User: How does a nanobody grip a site where charged side chains, greasy patches and exposed loop backbone lie side by side? The target is dephospho-CoA kinase from Opitutae.

Target sequence: MSRQKKIFQGLLESDSLAMITSMCPFPGKSVVGLTGGIACGKSAALEIFLKNGWEAISTDQLAAEILATDQTVREQLLGRWKNEVFDERGIVDKRRIAEIVFTEARERSWLEGVLHPLIREAWREKIKSTDQSLFVVEIPLLFENDLQSHFVRTISLFASRELQHQRLLERGLSDHQANARIDSQMAPERKAELADVVLLGSGSLEFLERQVLLFLNAFSEKQPQP

Starting nanobody: QVQLVESGGGLVQAGGSLRLSCAASGSISSILSVGWYRQAPGKQREVVATSNSDGSINYADSVKGRFTISRDNDKNTVDLQMNNLKPEDTADYYCRATKEQFPSLFKDYWGQGTQVTVSS

The two are predicted to dock like this:
Amino acid sequence: MSRQKKIFQGLLESDSLAMITSMCPFPGKSVVGLTGGIACGKSAALEIFLKNGWEAISTDQLAAEILATDQTVREQLLGRWKNEVFDERGIVDKRRIAEIVFTEARERSWLEGVLHPLIREAWREKIKSTDQSLFVVEIPLLFENDLQSHFVRTISLFASRELQHQRLLERGLSDHQANARIDSQMAPERKAELADVVLLGSGSLEFLERQVLLFLNAFSEKQPQP
Amino acid sequence: QVQLVESGGGLVQAGGSLRLSCAASGSISSILSVGWYRQAPGKQREVVATSNSDGSINYADSVKGRFTISRDNDKNTVDLQMNNLKPEDTADYYCRATKEQFPSLFKDYWGQGTQVTVSS
């Protein structure tokens, strides 16, 4: 199935969406999972959802907040990596962490093991603790961690490897750093095959917005009205 | 937090020179990249020059040989020396800094911009 066919086919399967919603672990709420490769447009899509009345949750932002504030995590970082990942003020230096985890798969797995339970608790609590009923949760490793059953729909942002690489170089990564980031995740083509809906992140912001609006219109047209 | 303040813009004749300066406040020791971008009327913002943490420097093809980016870590400044200016260089110029806040999570900081007008 082509990526364009998947976009349109996903929008037309709202009956399937209704059945998935009835099996959701968050009764009375619609929680959409958003993923995609690095630099494929996930943050832009998240902002468009937010602008349209959805509550948006970024799990990478949660991870950054946990690294910055959680005392137990701080103690684990100090025990594992000593002062190598702290600056001279004793503050966590996330760039030094990035260098370790993109060169050492064992260290990446260790950090994920520390963070993933805390991230999972944080986004689940955000969903449960508010009166909002519409959530989009951005999870870069959604399919790698088999999380798709938690969501009424999954969306993957797609862009070619060439565009991902170009965007990372523009961010200041070297060629090796960019390739390491891209290669640390499932390929965008594979994520597109697994997702319910694919959005193209290679065009203009306006084009991405039109795609999100089509998704939202199809989603709301199938919801029963009182 | 990083705050960026540009200066040095103005009106200049074609063939002339300007030096733009970007003063950064806050911690810049963890900055992945800092650079200059521009936006001409009716056009998308485009990269002009970047100075990356690995020491590499990149220039847009349209400015190679005419513009020079330089970084002074002691003063926390990033300058853009613009020589042999052309009317096509007329734009708002923006300083940008990029941090990696979590592996593969990037945060961009932008200045307010400074106007450069090159008259023929």

Advisor: It has to cover the nonpolar surface while finding partners for the polar groups it buries. All structures and binding effects here are computed from predictions of the interface rather than measured. Numbering is sequential along each chain, not by an antibody scheme.

User: The first trial is L105S, in the binder's CDR3. Would swapping to that variant improve our hit?

Advisor: The starting design has no reliable pose, so the leucine's contacts are unknown. Yes, a large predicted improvement, and this becomes the running best. Serine sits against target D60 and hydrogen-bonds to it. A small hydroxyl probably suits that carboxylate better than a hydrocarbon does.

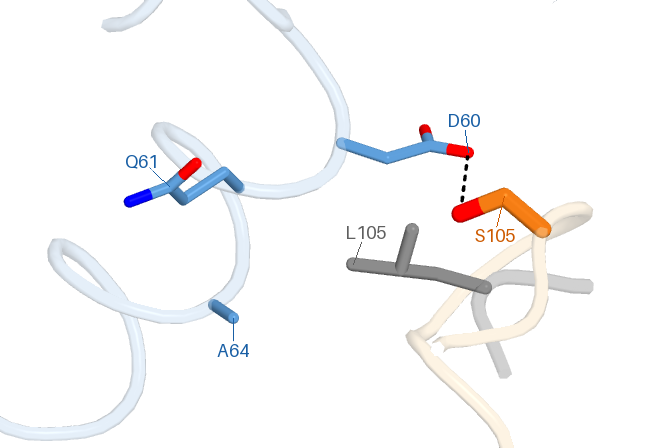
L105S with target D60, Q61 and A64, showing the old side chain in gray, the new one in orange and target residues in blue. These views use one predicted model apiece and draw its polar contacts as dashes; the description keeps to bonds found in a majority of the models.

User: Does L32V, in CDR1, make this binder stickier?

Advisor: The leucine rests on target R171. No, it is predicted to be less sticky. Valine touches target R95 instead, and binder V47 loses target E170. The shorter side chain may lack the necessary reach.

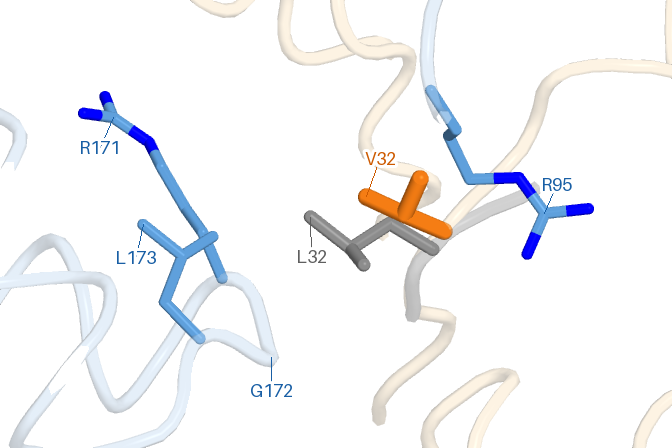
L32V with target R95, R171, G172 and L173.

User: Give me a call on L32I: keep, cut, or indifferent?

Advisor: This replaces the same leucine on target R171. Cut; predicted binding worsens. Isoleucine only grazes target R95, R171 and L173, although binder Q101 gains a hydrogen bond to target Q61. The two side chains are isomers, so the branch point seems to matter.

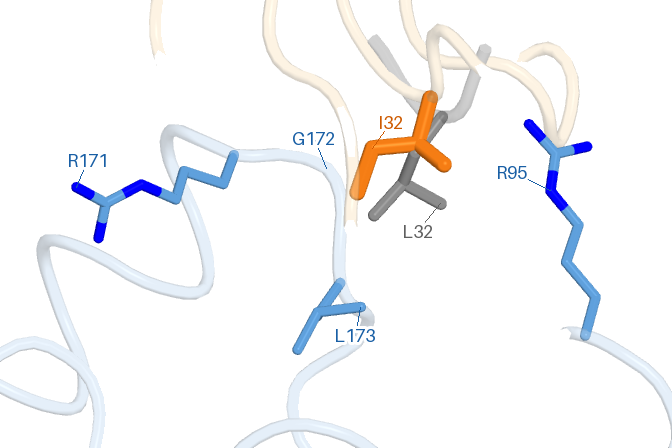
L32I with target R95, R171, G172 and L173.

User: Would you keep the P103H variant or drop it?

Advisor: This CDR3 proline brushes target D60 and F102. Drop it; modelled binding suffers badly. Histidine hydrogen-bonds to target D60 and presses on it, P140 and L141. But the pose shifts, and binder S33, V47 and T98 lose their packing on target E170 or R171. Proline's compact, rigid ring may hold CDR3 in a shape that suits the wider interface.

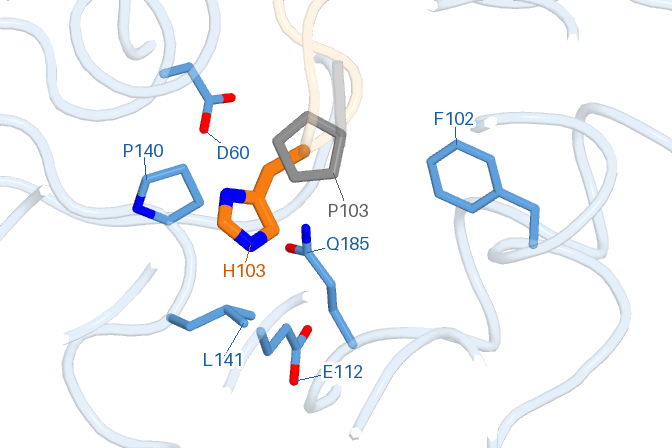
P103H with target D60, F102, P140 and L141.

User: Suppose someone swaps in R96T. Is that an upgrade?

Advisor: This CDR3 arginine hydrogen-bonds to the backbone of target E170. No, a predicted downgrade. Threonine finds no lasting contact, and binder F106 comes off target L173. It is probably too short to reach that backbone.

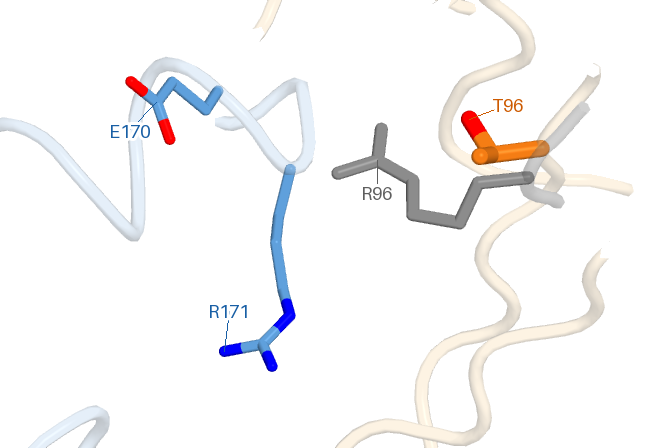
R96T with target E170 and R171.

User: Is binding impaired by N52Q?

Advisor: The asparagine, in CDR2, lies against target G172. Yes, impaired in the prediction. Glutamine keeps that contact and adds a hydrogen bond to the backbone of target L169. Fitting a longer, more flexible side chain may cost more than the bond returns.

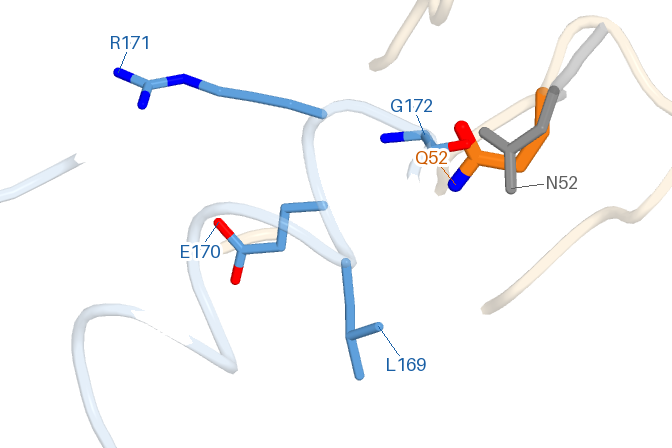
N52Q with target L169, E170, R171 and G172.

User: Would swapping the running best for the L32H variant improve our hit?

Advisor: The CDR1 leucine still leans on target R171. No, a predicted setback. Histidine hydrogen-bonds to that residue's backbone and meets target G172 and L173, while binder P103 settles on target D60. These added contacts don't explain the decline.

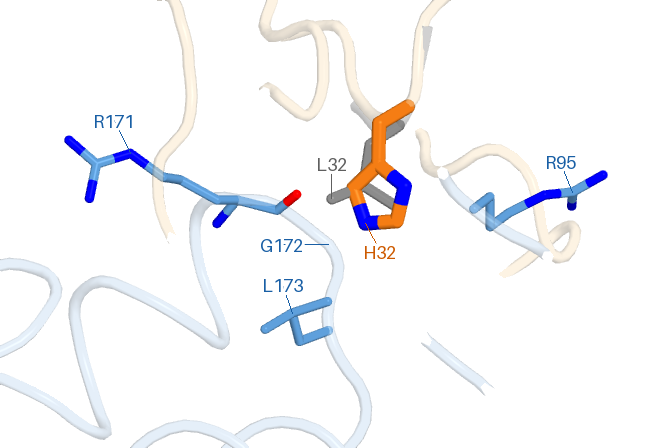
L32H with target R95, R171, G172 and L173.

User: Does E100R make the binder stickier?

Advisor: This CDR3 glutamate forms a salt bridge with target R181. No, it is expected to be less sticky. Arginine lies along target K94 and R95 and brings its positive charge near R181. The pose moves, and binder F102 loses target L111. Repulsion within this basic patch is a likely cause.

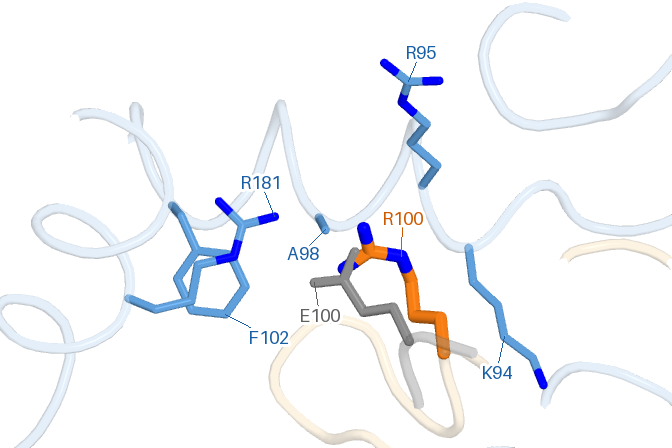
E100R with target K94, R95, A98 and R181.

User: Your call on N52A: keep, cut, or indifferent?

Advisor: This again replaces the CDR2 asparagine on target G172. Keep; predicted binding improves greatly, making this the running best. Alanine touches target S174. Binder S33 and Y37 gain hydrogen bonds to the backbone of target R171 and E170, respectively, while some earlier packing on those two residues disappears. A small side chain plausibly lets this stretch of target seat better, which also fits glutamine's result.

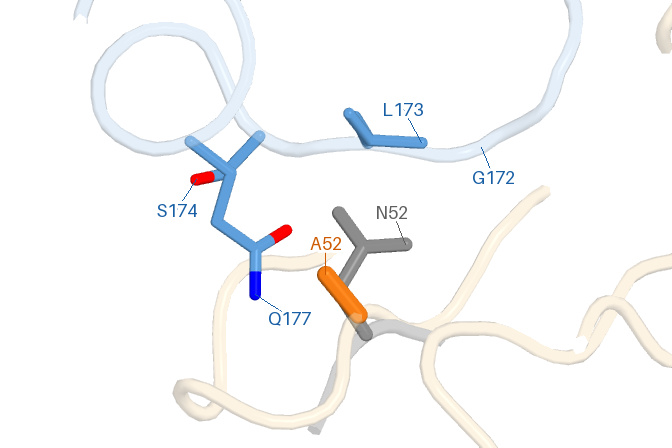
N52A with target G172, L173, S174 and Q177, the old binder overlaid on the new pose.

User: Would you keep or drop S33A?

Advisor: This CDR1 serine touches target G172 and hydrogen-bonds to the R171 backbone. Either way; computed binding hardly shifts, so serine stays. Alanine retains the G172 contact without the bond, and binder T98 now bonds to that backbone, perhaps compensating.

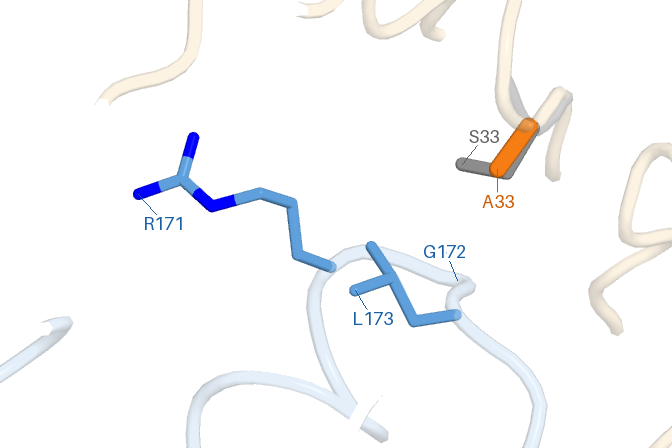
S33A with target R171, G172 and L173.

User: Suppose E100V goes in. Would that be an upgrade?

Advisor: The CDR3 glutamate now touches target A98 as well as pairing with R181. No, more of a wash in the prediction, and glutamate stays. Valine nestles against target K94, R95 and A98. That packing may offset the lost salt bridge, suggesting that negative charge is optional here.

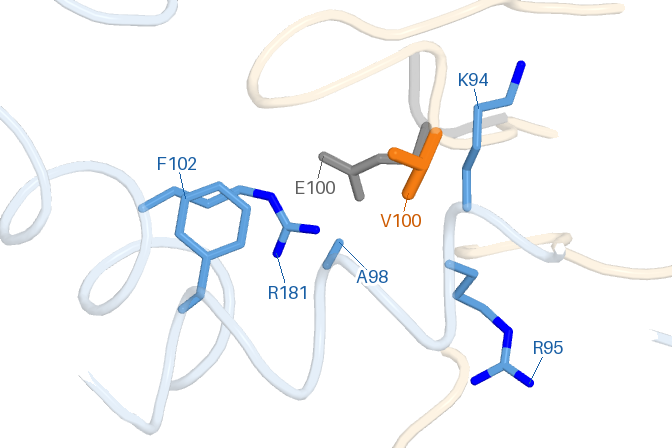
E100V with target K94, R95, A98 and R181.

User: Is binding impaired by L32V now that N52A is in place?

Advisor: In this design the CDR1 leucine rests on target L173. Yes, predicted binding is impaired. Valine also touches L173, but binder E100 loses target A98. Leucine's shape seems preferred in both backgrounds, though the local contacts don't show why.

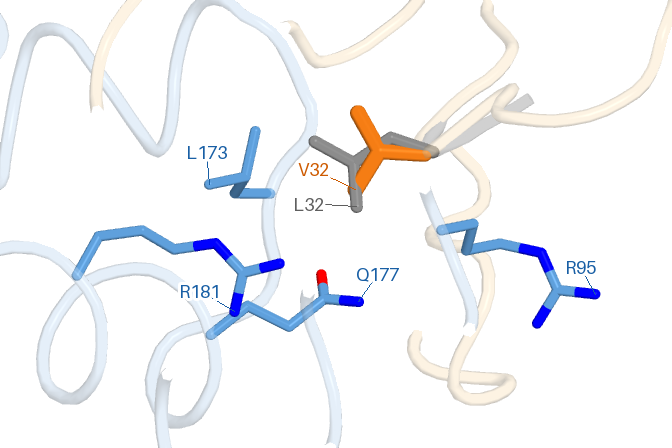
L32V with target R95, L173, Q177 and R181.

User: Would trading the running best for the S104Y variant improve our hit?

Advisor: This CDR3 serine touches target P140 and hydrogen-bonds to D60 through both side chain and backbone. Yes, a predicted improvement, and it becomes the running best. Tyrosine keeps the backbone bond, fits against target I38, F102, P140, L141 and Q185, and hydrogen-bonds to S184. Its ring probably fills a largely nonpolar pocket that serine leaves open, with the hydroxyl finding a polar partner.

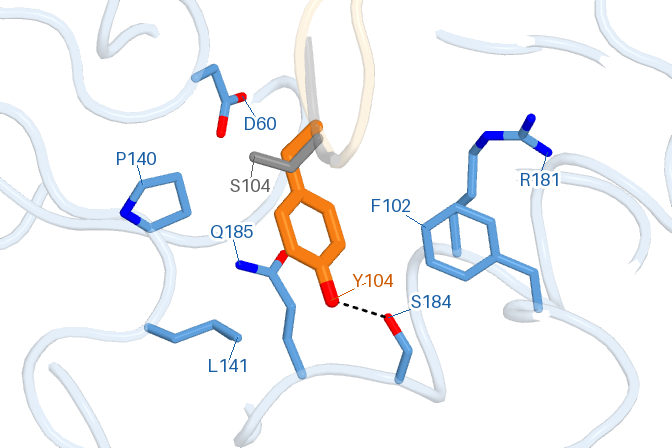
S104Y with target D60, F102, P140, L141, S184 and Q185.

User: Does S33T make it stickier?

Advisor: The CDR1 serine still contacts target G172 and bonds to the R171 backbone. No, it is predicted to be far less sticky. Threonine bonds to the backbone of both, but the nanobody repositions. Despite new contacts elsewhere, binder L32, T50 and A52 lose target L173, G172 and S174, respectively. Since alanine is tolerated, threonine's extra methyl group likely crowds a tight spot.

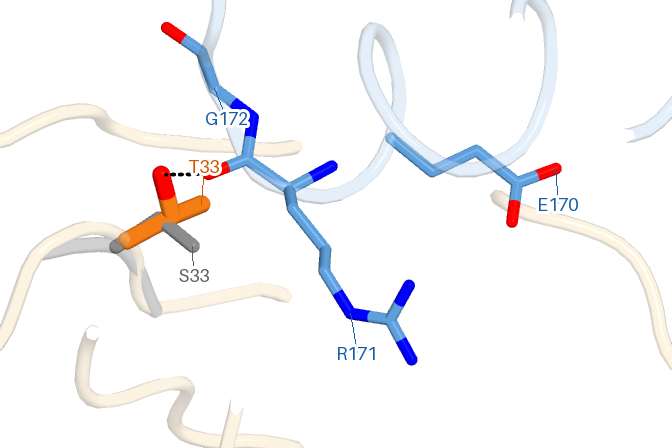
S33T with target E170, R171 and G172, the old binder overlaid on the new pose.

User: Which design comes out best overall?

Advisor: The one carrying the mutations N52A/S104Y/L105S. It is predicted to bind far better than the start, with a confidently modelled interface.

Final sequence: QVQLVESGGGLVQAGGSLRLSCAASGSISSILSVGWYRQAPGKQREVVATSASDGSINYADSVKGRFTISRDNDKNTVDLQMNNLKPEDTADYYCRATKEQFPYSFKDYWGQGTQVTVSS

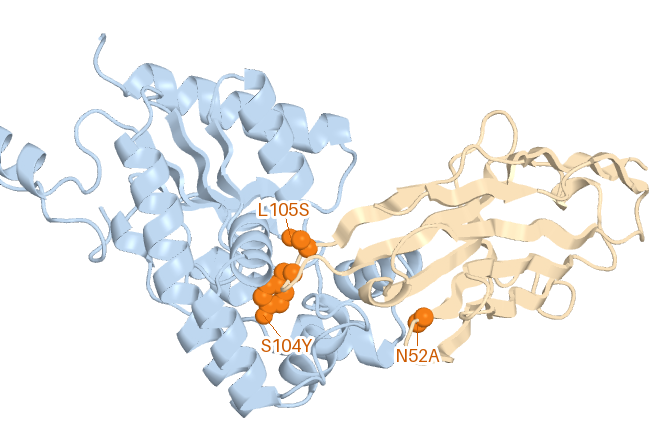
The final complex, with the target in pale blue, the binder in pale orange and the N52A/S104Y/L105S side chains as orange spheres.

User: So what does this target want from a binder?

Advisor: The predictions favor a CDR3 that combines hydrogen bonds with aromatic packing. Binder S105 and the Y104 backbone engage target D60, while the Y104 ring sits by target I38, P140 and L141. Binder F102 covers the patch around target L67, I97 and V101, and binder F106 meets target L168 and L173, though no trial varies either phenylalanine.

Along the target's E170 to S174 stretch, they favor a close fit to the backbone. On the binder, that means a long hydrogen-bond donor such as arginine at 96, leucine at 32, alanine at 52, and serine or alanine at 33. Proline is preferred at 103, and 100 accepts glutamate or valine.

They disfavor leucine at binder position 105, positive charge at 100, histidine at 103, and added bulk at 33 or 52. Several losing variants gain hydrogen bonds, so judge each new contact together with what happens across the rest of the interface.